# Fitting a helix against a RelE/StbE toxin

A tyrosine on a β-strand sits among the helices of this binding site, offering both an aromatic ring to pack against and a hydroxyl to hydrogen-bond with. It belongs to the target, an mRNA interferase of the RelE/StbE family from Bacillota.

Target sequence: MNSGYKLIYHKEAVKYLSKQETAVQQRIAQGLIGLLSSPPVGDIRPMKGFDGLYRLRVGSNRIIFEINNKEKMIYIRAIGSRGDIYK

Starting design, a 94-residue minibinder: MSRAELKQYLRDLRRERREKRRYLRRLQKLLRAHIASGGGAIWKEIARVIQSDAKTPEEAEYDLKLEIALTKNQIIILTILIQQTKDAIAALAQ

Predicted complex (target, then binder):
Amino acid sequence: MNSGYKLIYHKEAVKYLSKQETAVQQRIAQGLIGLLSSPPVGDIRPMKGFDGLYRLRVGSNRIIFEINNKEKMIYIRAIGSRGDIYK
Amino acid sequence: MSRAELKQYLRDLRRERREKRRYLRRLQKLLRAHIASGGGAIWKEIARVIQSDAKTPEEAEYDLKLEIALTKNQIIILTILIQQTKDAIAALAQ
């Protein structure tokens, strides 16, 4: 269920979301809800070379996120398609 | 979680979604007024409402559009969580 964590979005992630079709926004939302589980669920990979940074795959989209366990926050740094994801 | 705890969580989720929906309507009204006024009249109020560091009417409009998009996403998430919580409550009734 809810882990007590909050999702905090960088502006560029929100910009990408706003451009997507409703169905894509809903699929991304479902993936983001998985991050709020205890433990987090989804196709999650650590980012090579970046401690504390992770990638969640949702279909053709990638969500780059950072976990702050002390503050119970998950920072959504970027959302984008494969190959186009920048921080 | 107990059934009582799930029911309380569901009430909290529904309250939060109502508050977000009210906030979204307020933001959309501000955006319409901002555009209708040509931008100069209310952009500082917009920046205050969304807690933006905007310095121009154009920056305030950009930040307001992002806040609207974020709020819509939050409502989608709350809607899914509400359904999941309802399903969990139903499962305990078996």

The structures and effects described here all come from computation, and none has been confirmed by experiment.

The binder meets the target mainly through its third helix. At one end of the contact, binder D63 forms a salt bridge with target K11. In the middle, binder L70 and N73 meet the tyrosine, target Y9. At the other end, binder I77, I80 and L81 gather around target I33. Each variant is built on the working design, the best so far, and compared with it.

## M1F, L6I and Q84D

This variant is predicted to bind more weakly. At the binder's N-terminus, F1 packs against target M1 just as the methionine does, and position 6 in helix 1 has no lasting contact either way. Binder Q84 grazes target Q30 and I33, which the shorter, charged aspartate does not, and binder N73 stops packing against target Y9. The loss cannot be assigned to any one mutation.

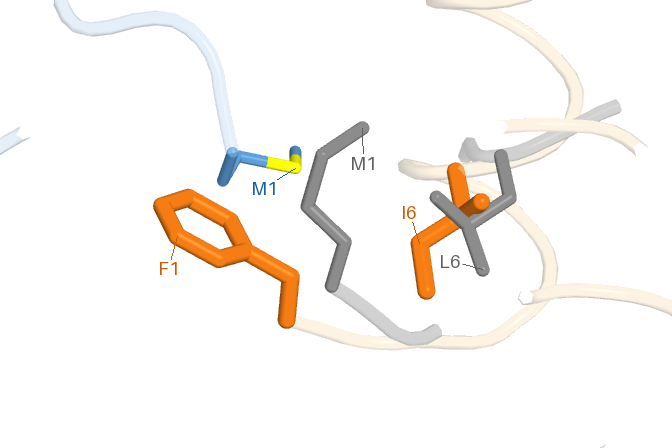
M1F and L6I near target M1, with old side chains in gray, new ones in orange and target residues in blue. Here and below, any dashes link polar atoms that lie close in one sampled model; the text goes by what most predictions agree on, which may be fewer bonds.

## L81K

The model predicts that L81K weakens binding. The leucine in helix 3 packs against target I33, whereas lysine only brushes target L36. Trading a hydrophobic contact for a charge beside two nonpolar residues is the likely cost.

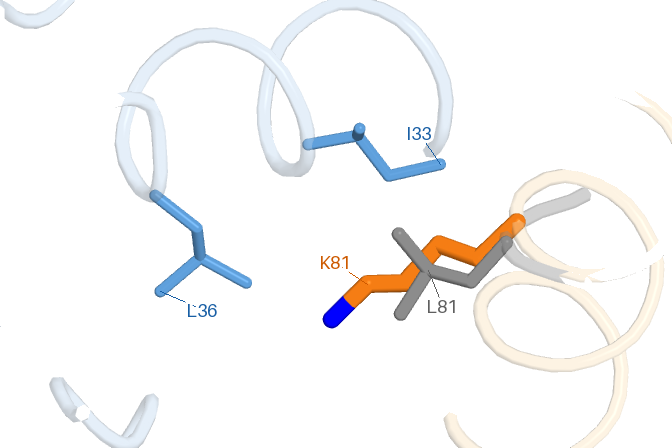
L81K with target I33 and L36.

## M1K, L70I and A88V

Together these make the design far less likely to bind, by the model, which cannot place it on the target with confidence. In the working design, binder M1 touches target M1, L70 packs against target Y9 and V14, and A88 has no consistent partner. Isoleucine branches closer to the backbone than leucine and may fit poorly at 70, but the other mutations could also be responsible.

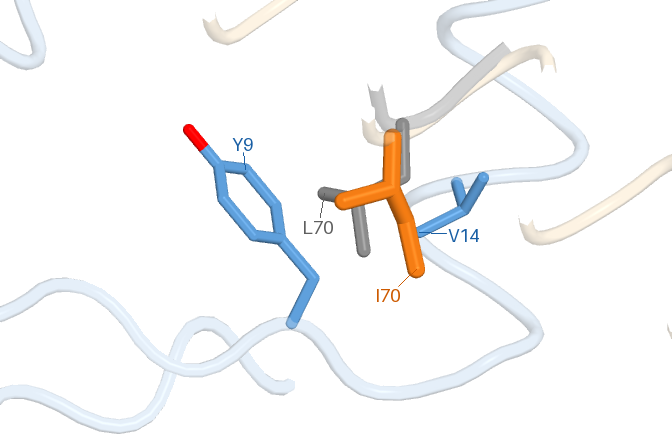
L70I with target Y9 and V14.

## N73A

This single mutation is predicted to weaken binding greatly. Binder N73 hydrogen-bonds to target Y9 and packs against both Y9 and L17. With alanine there, no reliable complex emerges. A methyl group is probably too small to span the gap to those residues.

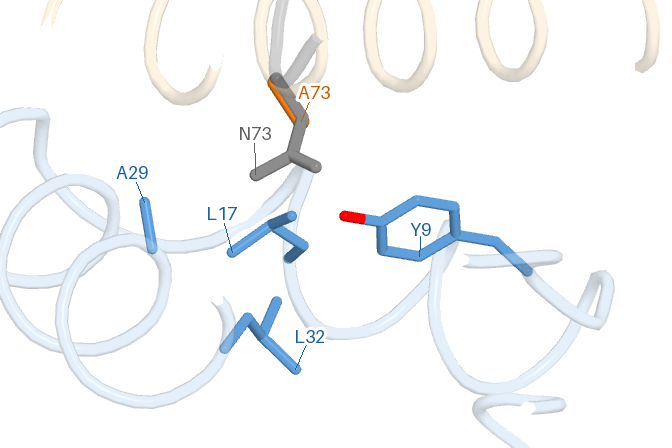
N73A with target Y9, L17, A29 and L32.

## D53E

The D53E variant is predicted to bind more tightly, and it becomes the working design. Position 53 lies in a binder loop, where neither acid keeps a contact with the target. The mutation adds one methylene and preserves the charge, and the contacts offer no explanation for the gain.

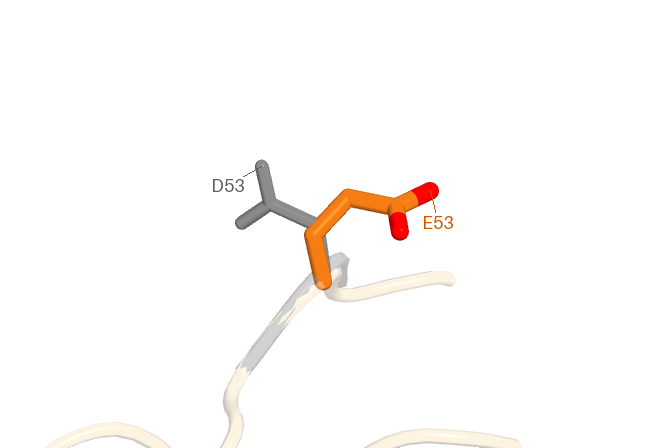
D53E, with no target residue close enough to show.

## R3E

Predicted binding is essentially unchanged by R3E. Neither side chain at this helix 1 position engages the target, which fits the indifference to a reversed charge. The working design keeps R3.

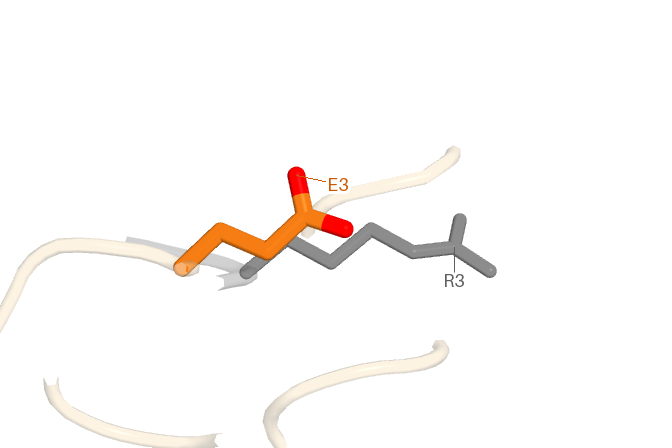
R3E, with no target residue close enough to show.

## L70K, I77F and I80Q

A large loss of binding is predicted for this combination. It alters three hydrophobic contacts in helix 3: L70 against target Y9 and V14, I77 against target A29, L32 and I33, and I80 against target I33. The variant has no trustworthy docked arrangement. Adding a charge, a bulky ring and a polar amide to this face plausibly spoils the fit, though their shares cannot be separated.

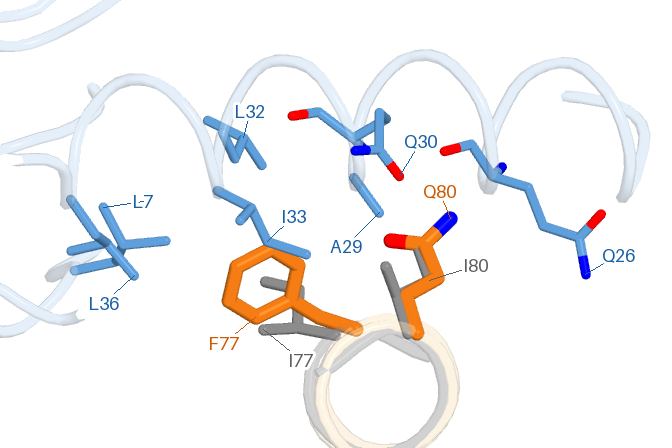
I77F and I80Q laid onto the working design's pose, with target residues including A29, Q30, L32 and I33.

## Q51G

Q51G leaves predicted binding about the same. This binder loop position makes no stable contact as glutamine or glycine. Elsewhere, binder I80 picks up packing against target Q30, with no evident benefit, and the mutation is not kept.

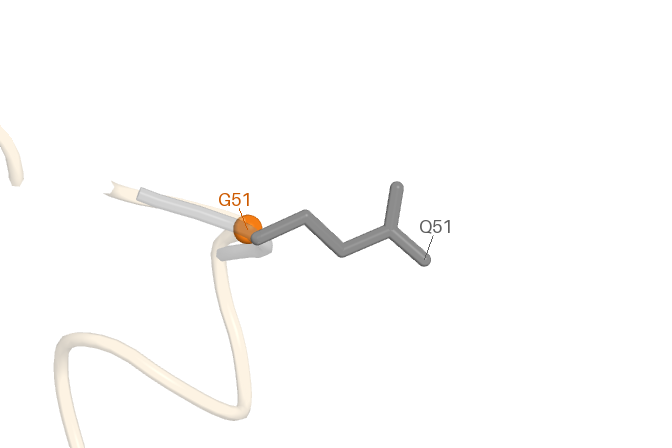
Q51G, with no target residue close enough to show.

## Y62F

By the model, Y62F makes the design much less likely to bind. Binder Y62, in helix 3, only grazes target K15, and phenylalanine loses even that. Removing the hydroxyl may leave a purely nonpolar ring poorly suited to this charged edge, but so faint a contact does not account for so large an effect.

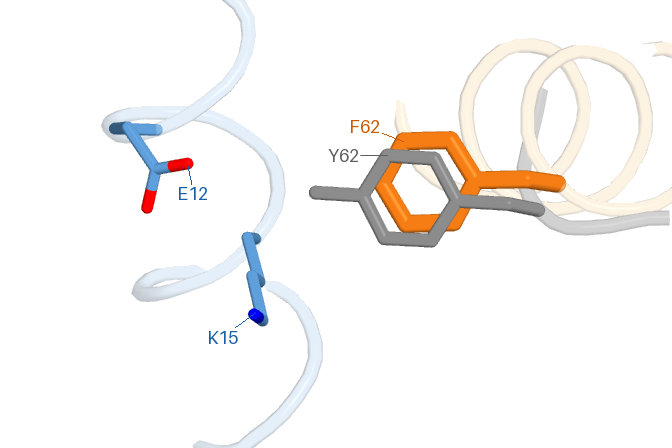
Y62F with target E12 and K15.

## I80N

I80N is predicted to weaken binding sharply. The asparagine gains a hydrogen bond to target Q30 and still touches target I33, but neighbouring binder L81 loses its own packing on I33. The new bond apparently cannot make up for poorer hydrophobic cover of that residue.

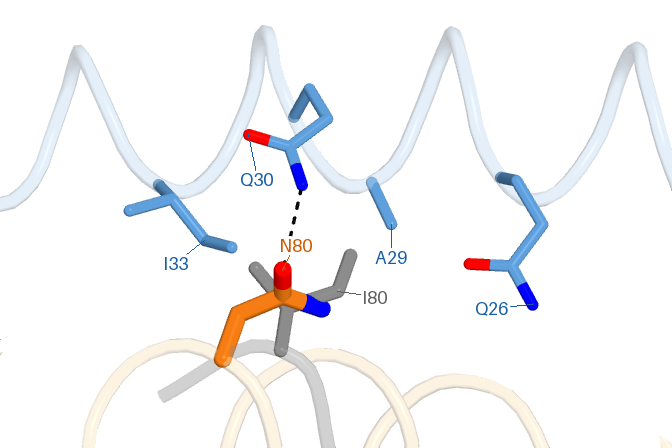
I80N with target Q26, A29, Q30 and I33.

## L81F

With L81F, the design is predicted to bind much more weakly. The ring keeps the leucine's contact with target I33 and also reaches target N2 and L36, while binder I77 loses its packing on target A29. The extra bulk may push the helix out of its seat. Taken with L81K, this suggests that size matters at 81 as well as hydrophobicity.

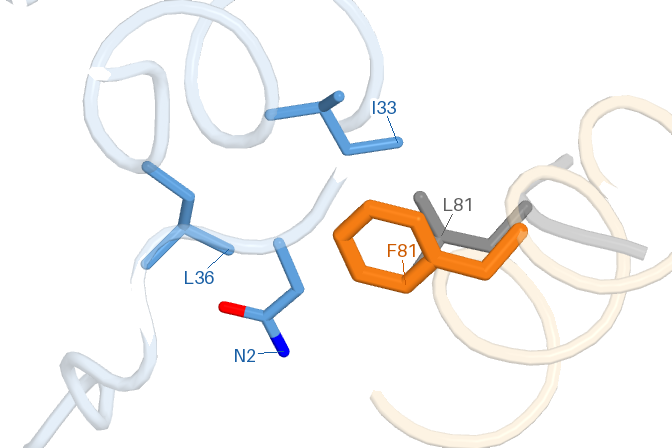
L81F with target N2, I33 and L36.

## Y9H, L66W and I77L

These three binder mutations are predicted to weaken binding severely, and the model finds no convincing complex. In the working design, the binder's own Y9 in helix 1 lightly touches target N2. Binder L66 packs against target K11, V14 and K15, and I77 against target A29, L32 and I33. Tryptophan could crowd the first patch and leucine could misfit the second, but neither is tested alone.

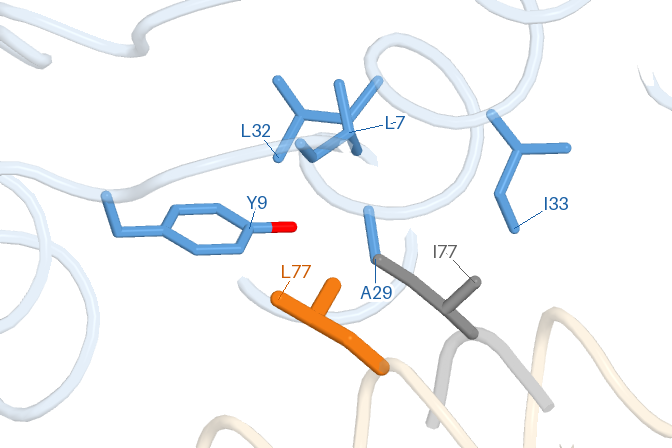
I77L with target L7, Y9, A29, L32 and I33.

## K55E, Y62E and Q74E

This trio is predicted to strengthen binding, and all three mutations join the working design. Binder E62 forms a salt bridge with target K15, which the tyrosine hardly touches. Position 55 in the loop and position 74 in helix 3 have no steady partner before or after, and binder N73 loses its packing on target Y9 while keeping the hydrogen bond.

An acid facing a lysine is an appealing explanation, and it fits the predicted preference for tyrosine over the less polar phenylalanine at 62. Still, all three mutations make the binder more negative, so E62 cannot take sole credit.

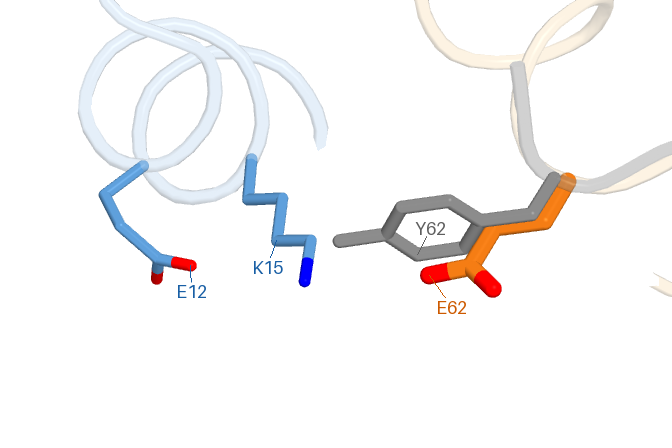
Y62E with target E12 and K15.

## D63L

Weaker binding is predicted for D63L. The aspartate's salt bridge with target K11 disappears, and leucine finds no contact to replace it. Binder Y9 also stops packing against target N2. The lost charge pair is the most direct explanation.

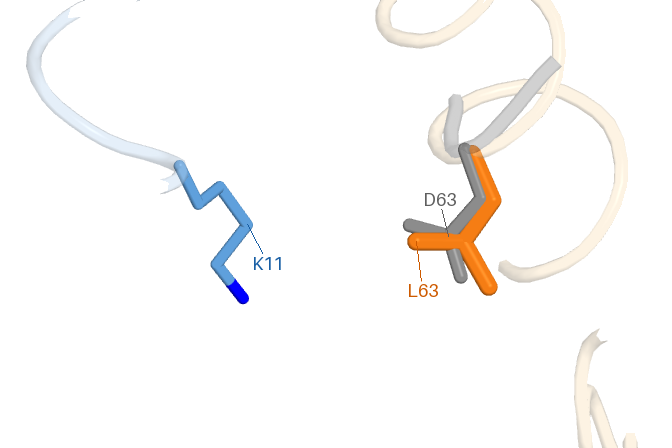
D63L with target K11.

## N73F

The N73F variant is predicted to bind more tightly and becomes the working design. Asparagine hydrogen-bonds to target Y9 and packs against target L17. Phenylalanine gives up the bond but packs against target Y9, L17, Q25, I28, A29 and L32. Elsewhere, binder Y9 gains a hydrogen bond to target N2 and loses touch with target M1, and binder I77 no longer packs on target L32.

Alanine, asparagine and phenylalanine now form a series. The predictions improve as the side chain grows, suggesting that filling this largely hydrophobic pocket matters more than bonding to the tyrosine's hydroxyl.

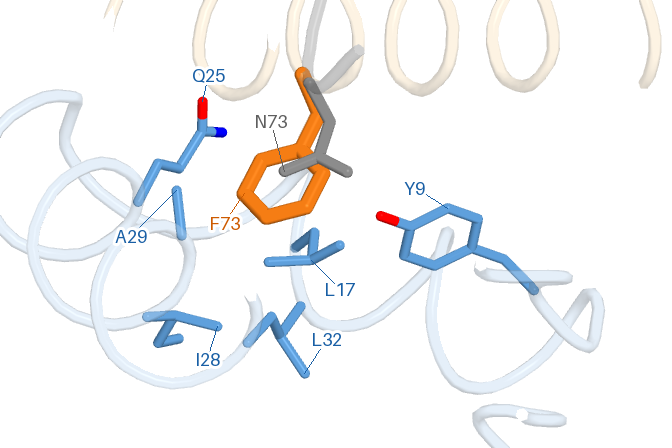
N73F with target Y9, L17, Q25, I28, A29 and L32.

## L70R, F73H and E74T

The model makes this variant less likely to bind. Binder R70 keeps the contact with target V14 but loses target Y9. H73 restores a hydrogen bond to target Y9 and packs against Y9, L17 and A29, but misses Q25, I28 and L32. T74 drops the glutamate's faint touch on target Y9. Binder D63 also loses its salt bridge with target K11, and binder A69 its packing on target S18. A less fully occupied pocket fits the series at 73, although any of the three mutations may contribute.

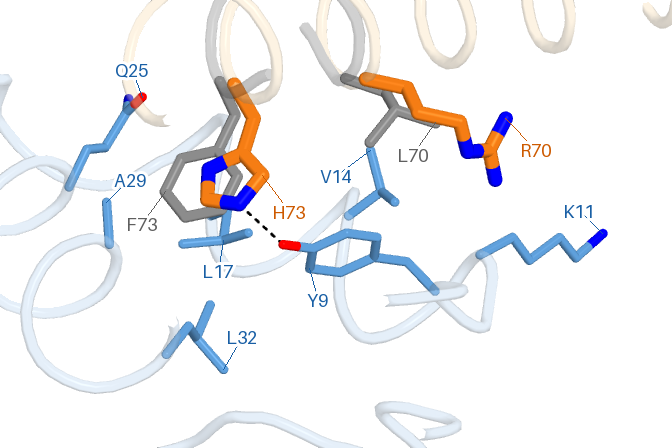
F73H and L70R with target residues including Y9, V14, L17 and L32.

## The final design

The best design overall carries D53E, K55E, Y62E, N73F and Q74E. It is predicted to bind far more tightly than the starting design, with a confidently modelled interface.

Final sequence: MSRAELKQYLRDLRRERREKRRYLRRLQKLLRAHIASGGGAIWKEIARVIQSEAETPEEAEEDLKLEIALTKFEIIILTILIQQTKDAIAALAQ

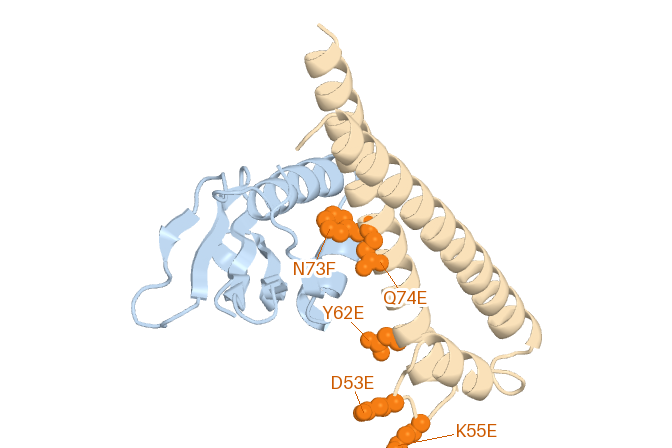
The final complex, with the target in pale blue, the binder in pale orange and side chains that differ from the start as orange spheres.

## What this target wants

The predictions favor a helix with a hydrophobic face and an aromatic anchor. Phenylalanine at binder position 73 fills the pocket between target Y9, L17, I28 and L32, where asparagine does less well and alanine far worse.

Medium-sized aliphatic residues flank that anchor. Binder L66 and L70 cover target V14, while I77, I80 and L81 surround target I33. The evidence is clearest for I80 and L81, since the other three change only in combinations. The predictions argue against asparagine at 80 and against lysine or phenylalanine at 81, even when the replacement adds a hydrogen bond or touches more residues.

At the lysine-bearing edge, the model favors an acid at binder 63 opposite target K11, and disfavors leucine there or phenylalanine at 62. Glutamate at 62 is a reasonable but less certain choice: it arrives with two other mutations, and its bridge to target K15 is not among the final design's steady contacts.